# Shaping a minibinder against a DUF3168 protein

The target is a DUF3168 domain-containing protein from Alphaproteobacteria, and the sequence here may be just one domain of it.

Target sequence: MEADIYAALEPLGHPTLWGGFDDFGPGEAFPRITIQRISNATGYSLKSRADVETARIQVNVYSDDADQVFALARQVSQTLTDYRGGSVIRCKEISRRDGTTPSGGDVIRLQMLDIQVRYRA

Starting binder, 88 residues: MDLEKELEEALSLPPEEQQKAAKRYFEELLKEADKYATTSDELEEFFLLMHEKYRYIKKNFKIPNPQEFQRFFQEIMKKFLKIAKRKQ

Modelled complex:
Amino acid sequence: MEADIYAALEPLGHPTLWGGFDDFGPGEAFPRITIQRISNATGYSLKSRADVETARIQVNVYSDDADQVFALARQVSQTLTDYRGGSVIRCKEISRRDGTTPSGGDVIRLQMLDIQVRYRA
Amino acid sequence: MDLEKELEEALSLPPEEQQKAAKRYFEELLKEADKYATTSDELEEFFLLMHEKYRYIKKNFKIPNPQEFQRFFQEIMKKFLKIAKRKQ
């Protein structure tokens, strides 16, 4: 599942990293993307396909430019909406939130997309 | 195993050698994924490990050219995705 979501976003051409929020150092380029799993729904399913699971992921989009954040977040949502690839059956955006992260004394603008992923486990 | 020890030992080296050791680590890990990963779960484990180690190196290593190293890692991931797709 994780590699397949990464593969969907990699062609956007921006630094993309799995593993939660990023730590910004010198020479790091904007805009950039990080991805993290925020929950895994392992509850019972009545469907005959017991190998299908649902996960919630958060896709974080960062920039020092708010217009870049909004544009890239839109691209991410468009790319993932109804995405199908590898083990991923379908994705959809559940919600989107604005944020900031004070890193290195600067304010970095952030948009956080909450994505539901249905996938074969 | 030996890769993890080599990576840890690189922390005591000069910055240029630290970056070189980090690049070699990912090149060897990519070869291991190509050679040994046979299932989707194993490919995911290699994927997550590569990203974990990249974050570790960013935080703890002295990297003289961070943009070059970032582009290097992106190329490693492109190669990994080709390997994963071929093994489907």

The site spans a target helix bearing Glu2, Asp4, Tyr6 and Glu10, a strand bearing Leu17 and Trp18, and a loop leading to Glu28. The binder faces it with helices 3 and 4. Every structure and outcome here is computed from a predicted interface, and none is measured. Each round edits the best design so far; edited residues are always the binder's, and the residues they touch are the target's.

## Round 1

Problem: We put glutamine in place of His51, which lies in helix 3 against target Tyr6, Leu17 and Trp18, and arginine in place of Lys78, in helix 4 against Glu10. Is this variant at least as good as the start?

Solution: Yes, it is predicted to be far better, and both edits carry forward. Gln51 preserves histidine's hydrogen bond to the Trp18 backbone, while Arg78 adds a salt bridge with Glu10. Either edit could be responsible.

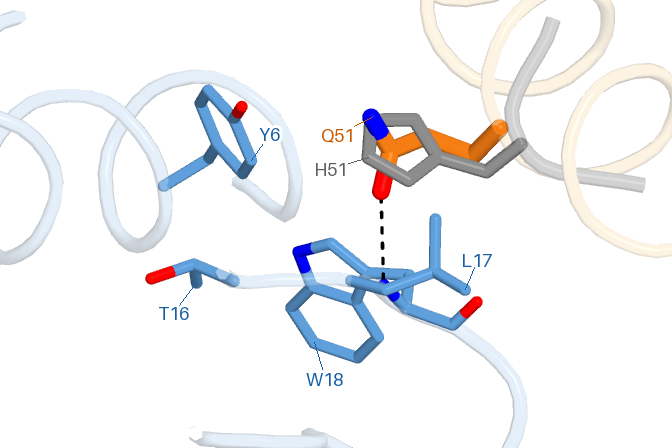
Glutamine (orange) in place of His51 (gray), with target Tyr6, Leu17 and Trp18 in blue. Only one of the repeated predictions is pictured each time, with dashes for its possible hydrogen bonds; the discussion ignores those that don't recur across predictions.

## Round 2

Problem: Lys58 in helix 3 pairs with target Glu28, while Ala84 in helix 4 has no steady partner. What happens to complex formation with arginine in place of Lys58 and lysine in place of Ala84?

Solution: It is predicted to be favoured, and both edits stay. Arg58 keeps the salt bridge and hydrogen-bonds to the backbone of Phe24 and Pro26. Lys84 rests on Ala3 and pairs with Asp4. Positive side chains plausibly suit these acidic patches.

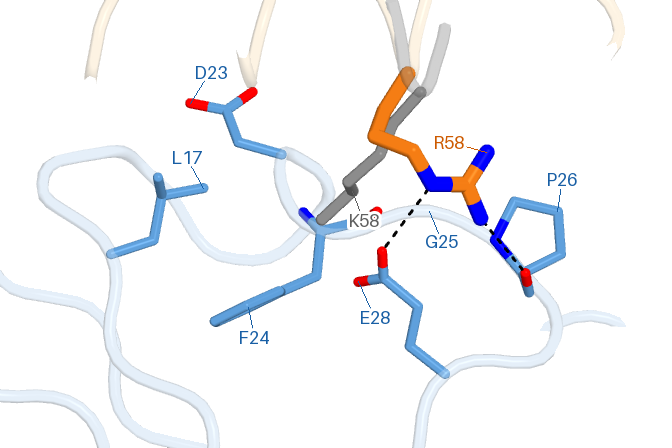
Arginine in place of Lys58, beside target Phe24, Gly25, Pro26 and Glu28.

## Round 3

Problem: Gln51 bonds to the target's Trp18 backbone, and Leu81 in helix 4 covers Tyr6, Ala7 and Glu10. Does arginine in place of Gln51, with phenylalanine in place of Leu81, favour or disfavour binding?

Solution: The pair strongly disfavours predicted binding and is dropped. The binder cannot be placed reliably, so crowding by the larger side chains is only a guess.

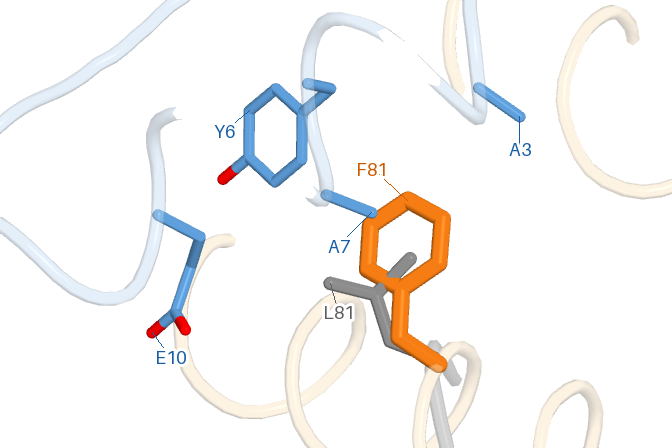
Phenylalanine in place of Leu81, with target Tyr6, Ala7 and Glu10.

## Round 4

Problem: Phe47 in helix 3 nestles among target Glu2, Ala3, Tyr6 and Trp18, and Pro66 in helix 4 meets Gly27. Is tyrosine in place of Phe47, with leucine in place of Pro66, an improvement or a regression?

Solution: A large predicted regression, and neither edit stays. No trustworthy arrangement emerges. Burying a hydroxyl may be costly, or losing proline may alter helix 4.

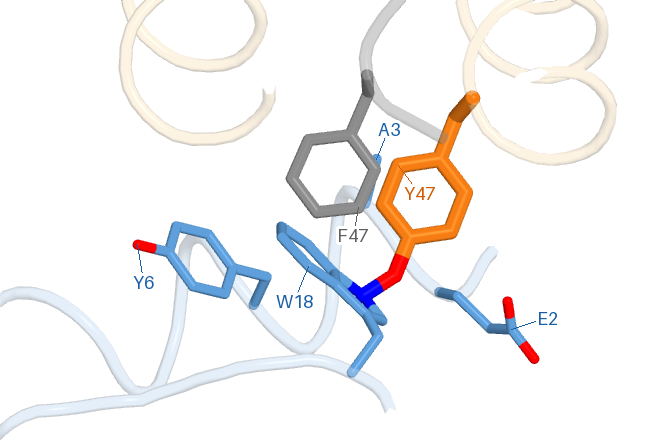
Tyrosine in place of Phe47, with target Glu2, Ala3, Tyr6 and Trp18.

## Round 5

Problem: Arg58 holds the target's loop backbone and Glu28. How does methionine in place of Arg58 affect affinity?

Solution: No discernible effect is predicted, and arginine stays. Met58 simply leans on Glu28, without the hydrogen bonds or salt bridge, which suggests that those bonds add little net benefit.

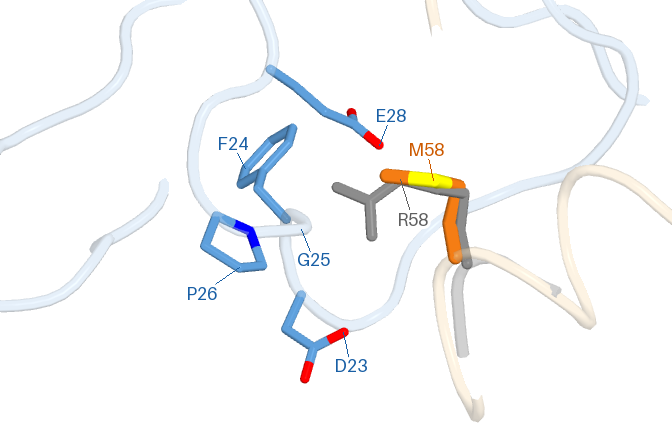
Methionine in place of Arg58, near target Phe24, Pro26 and Glu28.

## Round 6

Problem: Glu44 in helix 3 bonds to the backbone of target Glu2 and Ala3, close to Glu2's negative charge. Would you expect asparagine in place of Glu44, with alanine in place of the loop-binding Arg58, to destabilise the complex?

Solution: No, predicted stability stays about the same, and the best design so far stands. Asn44 bonds to Glu2 and the Ala3 backbone, while Ala58 hardly reaches the loop. Relieved repulsion may offset a loss, or both edits may matter little.

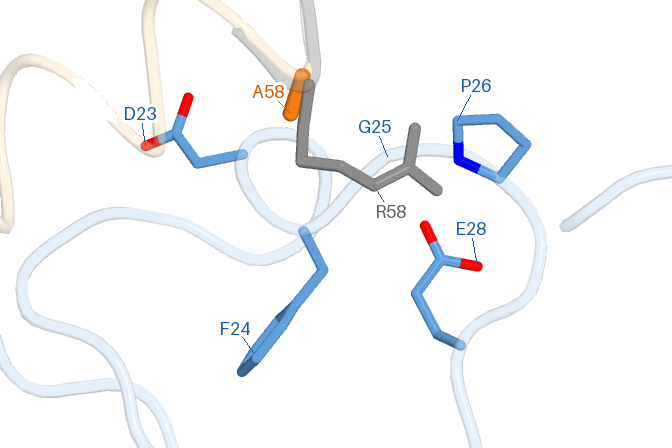
Alanine in place of Arg58, with target Asp23 to Pro26 and Glu28.

## Round 7

Problem: Phe73 in helix 4 only grazes target Leu17. We need a binder at least as good as the best design so far; does methionine in place of Phe73 clear that bar?

Solution: Yes, it is a predicted match, though it is not adopted. Met73 finds no lasting contact, so this position seems peripheral to the interface.

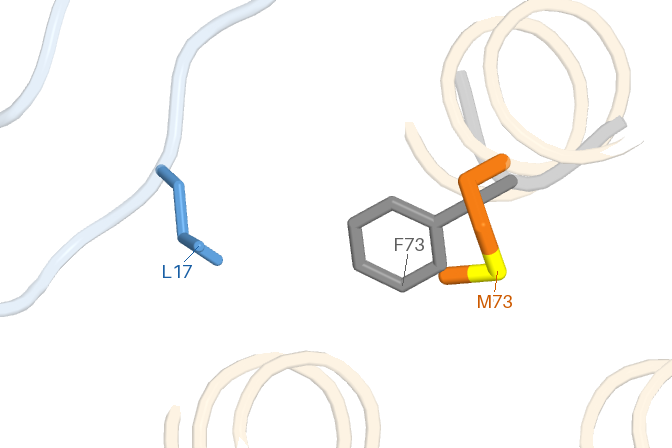
Methionine in place of Phe73, with target Leu17.

## Round 8

Problem: Phe47 contacts target Glu2 and Ala3 and the aromatic Tyr6 and Trp18. What do you predict for complex formation with glutamine in place of Phe47?

Solution: It is predicted to be strongly disfavoured, so phenylalanine remains. The binder's placement becomes uncertain. This lone edit suggests that the patch needs a nonpolar ring, consistent with round 4.

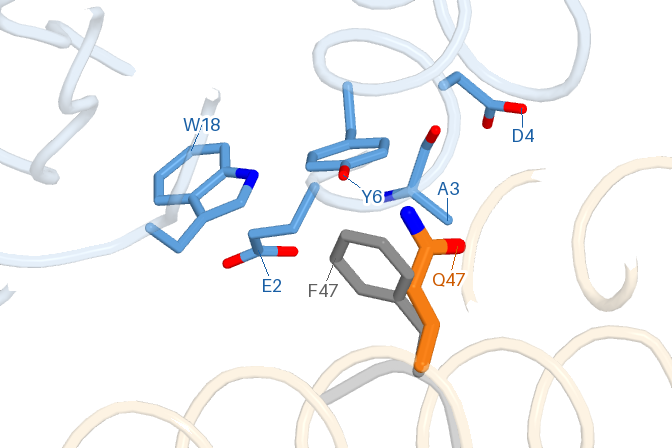
Glutamine in place of Phe47, laid onto the earlier design's pose, with target Tyr6 and Trp18.

## Round 9

Problem: Gln51 touches target Tyr6 and bonds to Trp18, while Gln74 in helix 4 skims His14, Pro15 and Thr16. Does methionine in place of Gln51, with isoleucine in place of Gln74, favour or disfavour binding?

Solution: The pair disfavours modelled binding and is set aside. Met51 lies against Tyr6, Leu17 and Trp18 but loses the backbone hydrogen bond, and Ile74 only brushes Glu10. Either position may prefer a polar side chain.

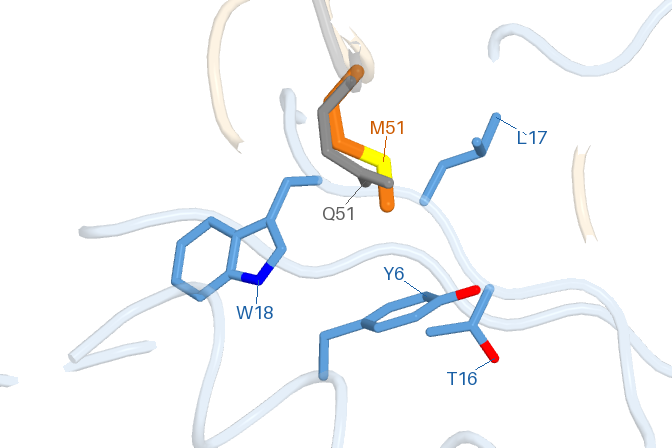
Methionine in place of Gln51, beside target Tyr6, Leu17 and Trp18.

## Round 10

Problem: Tyr54 in helix 3 touches target Leu17 and Phe24 and bonds to Glu28, which is also Arg58's partner. Is serine in place of Tyr54, with tyrosine in place of Arg58, an improvement or a regression?

Solution: A predicted regression, so neither is kept. Tyr58 still meets the loop and bonds to Glu28, but Ser54 scarcely reaches Leu17. Lost packing from so small a side chain is a plausible cause.

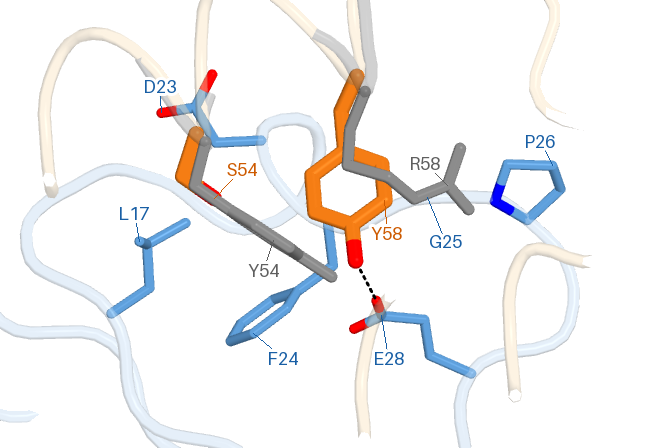
Serine in place of Tyr54 and tyrosine in place of Arg58, with target Leu17, Phe24 and Glu28.

## Round 11

Problem: Arg58 and Lys84 form salt bridges with target Glu28 and Asp4, respectively. How does affinity respond to phenylalanine in place of Arg58 and serine in place of Lys84?

Solution: Predicted affinity falls sharply, and both edits are discarded. Phe58 rests on Glu28, Ser84 has no steady partner, and both bridges vanish. Since position 58 tolerates methionine, suspicion falls on losing Lys84, although the new ring or the combined loss could also be responsible.

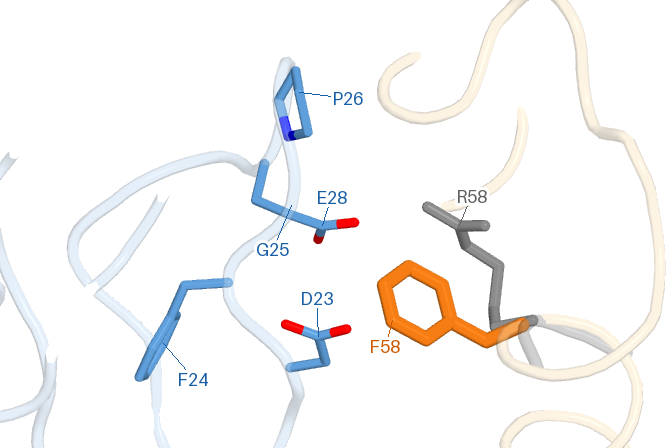
Phenylalanine in place of Arg58, near target Phe24, Pro26 and Glu28.

## Round 12

Problem: Tyr54 spans target Leu17, Phe24 and Glu28. Would you expect histidine in place of Tyr54 to destabilise the complex?

Solution: No, computed stability is about the same, and tyrosine stays. His54 retains only the Leu17 contact. A ring against that leucine may be enough, even without the hydrogen bond to Glu28.

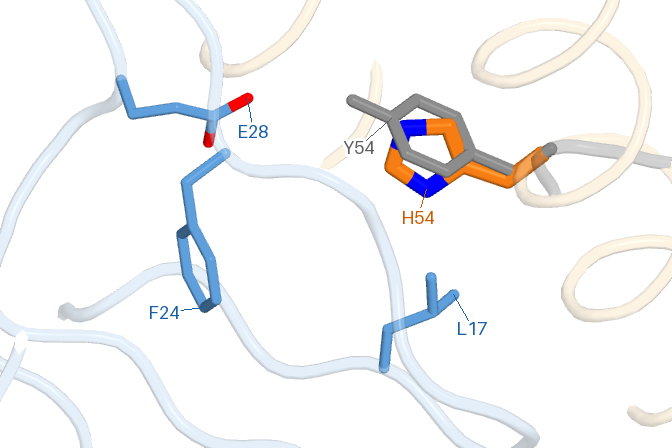
Histidine in place of Tyr54, with target Leu17, Phe24 and Glu28.

## Round 13

Problem: Arg78 pairs with target Glu10, and Leu81 covers Tyr6, Ala7 and Glu10. With histidine in place of Arg78 and glutamine in place of Leu81, do we at least match the best design so far?

Solution: No, the variant is predicted to fall short and is dropped. His78 trades the salt bridge for a hydrogen bond, and Gln81 touches only Ala7. Lost charge and reduced nonpolar packing could each contribute.

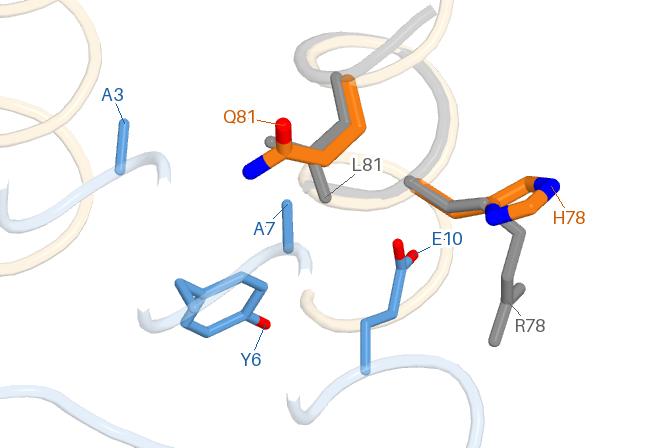
Histidine in place of Arg78 and glutamine in place of Leu81, with target Tyr6, Ala7 and Glu10.

## Round 14

Problem: Tyr54 meets target Leu17, Phe24 and Glu28, while Leu81 lies along the target helix. What happens to complex formation with arginine in place of Tyr54 and phenylalanine in place of Leu81?

Solution: It is predicted to be disfavoured, and neither edit stays. Arg54 keeps only Leu17, while Phe81 covers Ala3, Tyr6 and Ala7 but leaves Glu10. Either may fit less well. Because Phe81 does less harm in this pairing, Arg51 probably contributes to the larger loss in round 3.

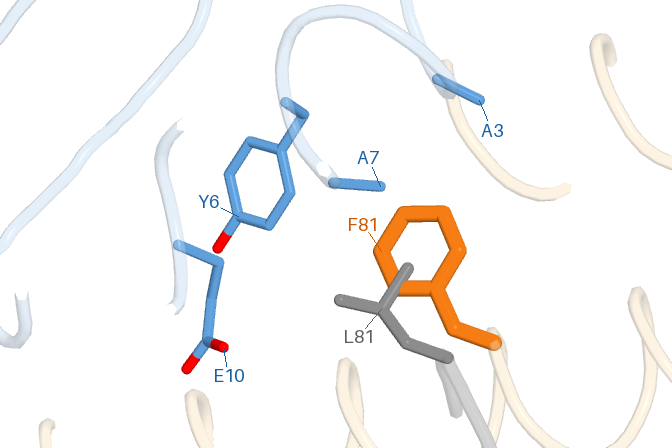
Phenylalanine in place of Leu81, beside target Ala3, Tyr6 and Ala7.

## Round 15

Problem: Arg78 forms a salt bridge with target Glu10. Does lysine in place of Arg78 favour or disfavour binding?

Solution: Neither, the prediction suggests, and arginine stays. Lys78 makes the same bridge here, so either positive residue seems to serve. This reversal also points to Gln51 as the main source of the gain in round 1, though its contacts do not explain why.

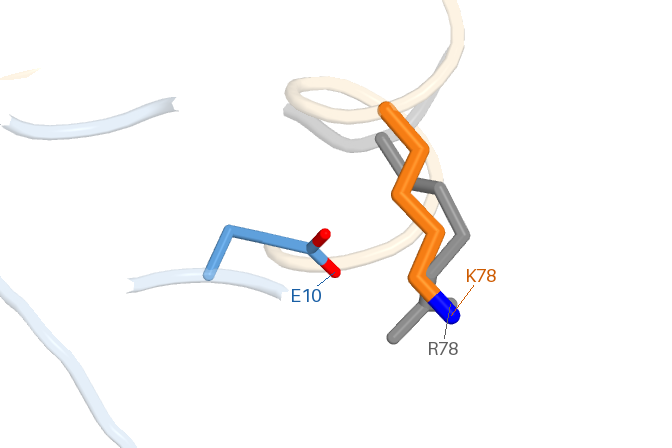
Lysine in place of Arg78, beside target Glu10.

## Round 16

Problem: Gln74 lightly brushes target His14, Pro15 and Thr16. Is leucine in place of Gln74 an improvement or a regression?

Solution: A predicted regression, so glutamine remains. Leu74 settles on Pro15, while binder Tyr54 and Arg58 lose hydrogen bonds to target Glu28 and Pro26. Together with round 9, this suggests that a branched, nonpolar side chain sits poorly beside this stretch of backbone.

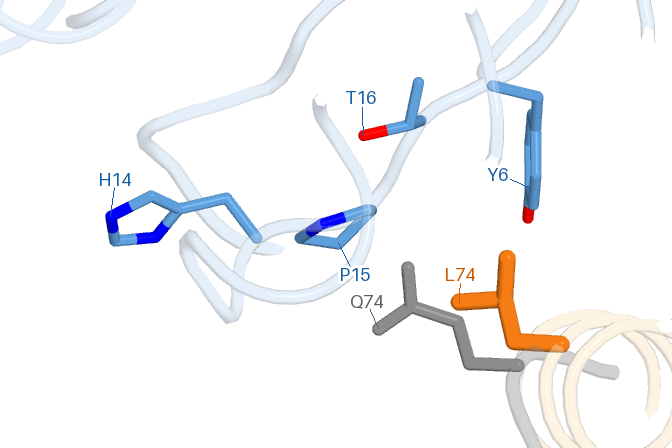
Leucine in place of Gln74, near target His14, Pro15 and Thr16.

## Round 17

Problem: Gln70 in helix 4 lies against target Pro15 and Glu28. How does methionine in place of Gln70 affect affinity?

Solution: Predicted affinity increases, and the edit carries forward. Met70 keeps both contacts and adds Phe24, while binder Gln67 gains target Ala29. A flexible, nonpolar chain probably suits the proline and phenylalanine rings better than an amide does.

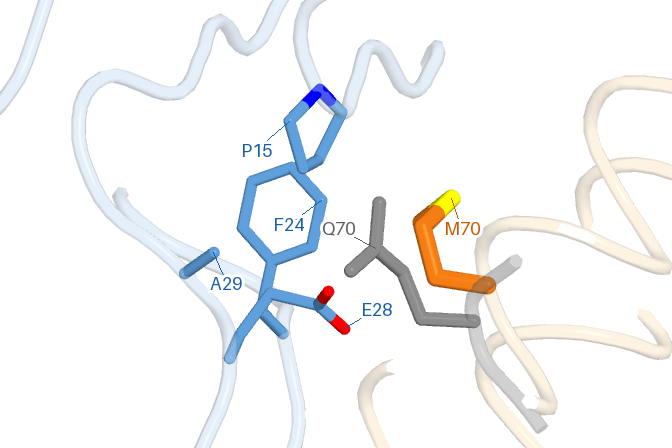
Methionine in place of Gln70, with target Pro15, Phe24 and Glu28.

## Round 18

Problem: Tyr54 touches target Leu17 and bonds to Glu28, while Gln67 in helix 4 touches Ala29 and bonds to the Gly27 backbone. Would you expect phenylalanine in place of Tyr54, with methionine in place of Gln67, to destabilise the complex?

Solution: Yes, severe destabilisation is predicted, and both are dropped. Phe54 keeps Leu17 and Met67 meets Glu28 and Ala29, but both hydrogen bonds disappear. Round 12 loses the bond at position 54 without evident cost, so Gln67 is the likelier concern, although it is not tested alone.

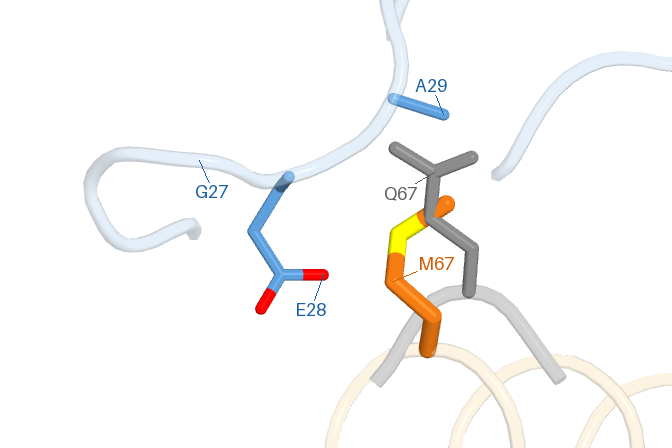
Methionine in place of Gln67, beside target Gly27, Glu28 and Ala29.

## Round 19

Problem: Glu44 bonds to the backbone of target Glu2 and Ala3. Does the variant with leucine in place of Glu44 at least equal the best design so far?

Solution: Yes, it is predicted to match it, and glutamate stays. Leu44 rests against Glu2, giving up the hydrogen bonds but also the like-charge repulsion. These effects may roughly cancel.

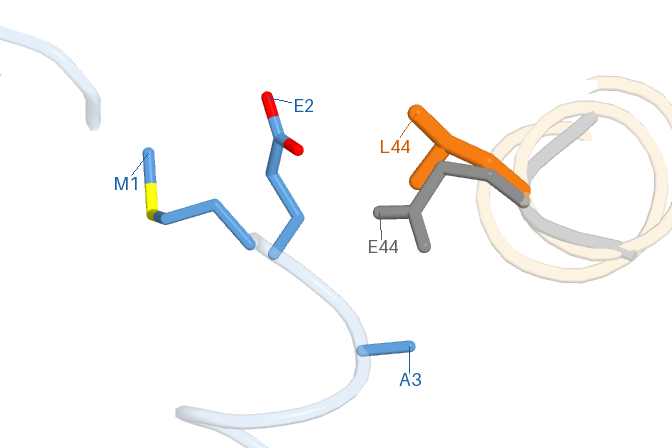
Leucine in place of Glu44, with target Met1, Glu2 and Ala3.

## What this target wants from a binder

The best design overall comes from round 17 and is predicted to be far better than the start, with a confidently modelled interface. Its new residues are Gln51, Arg58, Met70, Arg78 and Lys84.

Final sequence: MDLEKELEEALSLPPEEQQKAAKRYFEELLKEADKYATTSDELEEFFLLMQEKYRYIRKNFKIPNPQEFMRFFQEIMRKFLKIKKRKQ

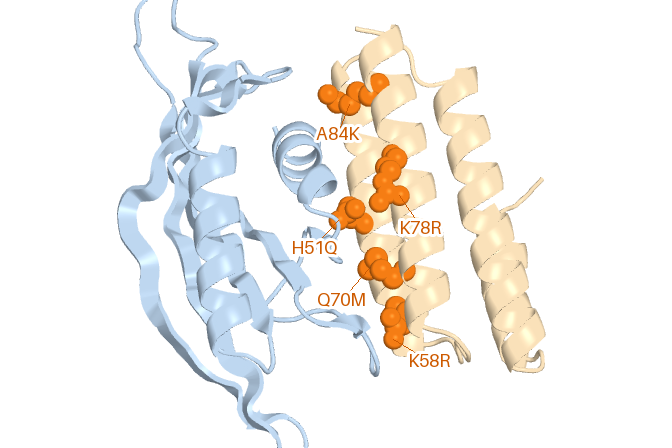
The final complex, with the target pale blue, the binder pale orange and the side chains that differ from the start as orange spheres.

The predictions favour nonpolar packing around the target's aromatic residues. The clearest cases are binder Phe47 against target Tyr6 and Trp18, and binder Met70 against target Pro15 and Phe24. Paired edits also suggest keeping leucine at binder position 81, and tyrosine or histidine at 54 over target Leu17.

Where the target offers backbone, the predictions favour glutamine. In the final design, binder Gln51, Gln67 and Gln74 bond to target Trp18, Gly27 and His14, respectively. Along the acidic target helix they favour positive charge, with arginine or lysine at binder position 78 facing Glu10 and, less certainly, lysine at 84 facing Asp4.

Binder positions 44, 58 and 73 accept some substitutions with little predicted change. The predictions argue against glutamine at 47 and leucine at 74, and, from paired edits only, against arginine at 51, serine at 54, losing the amide at 67, or removing the charges at 58 and 84 together.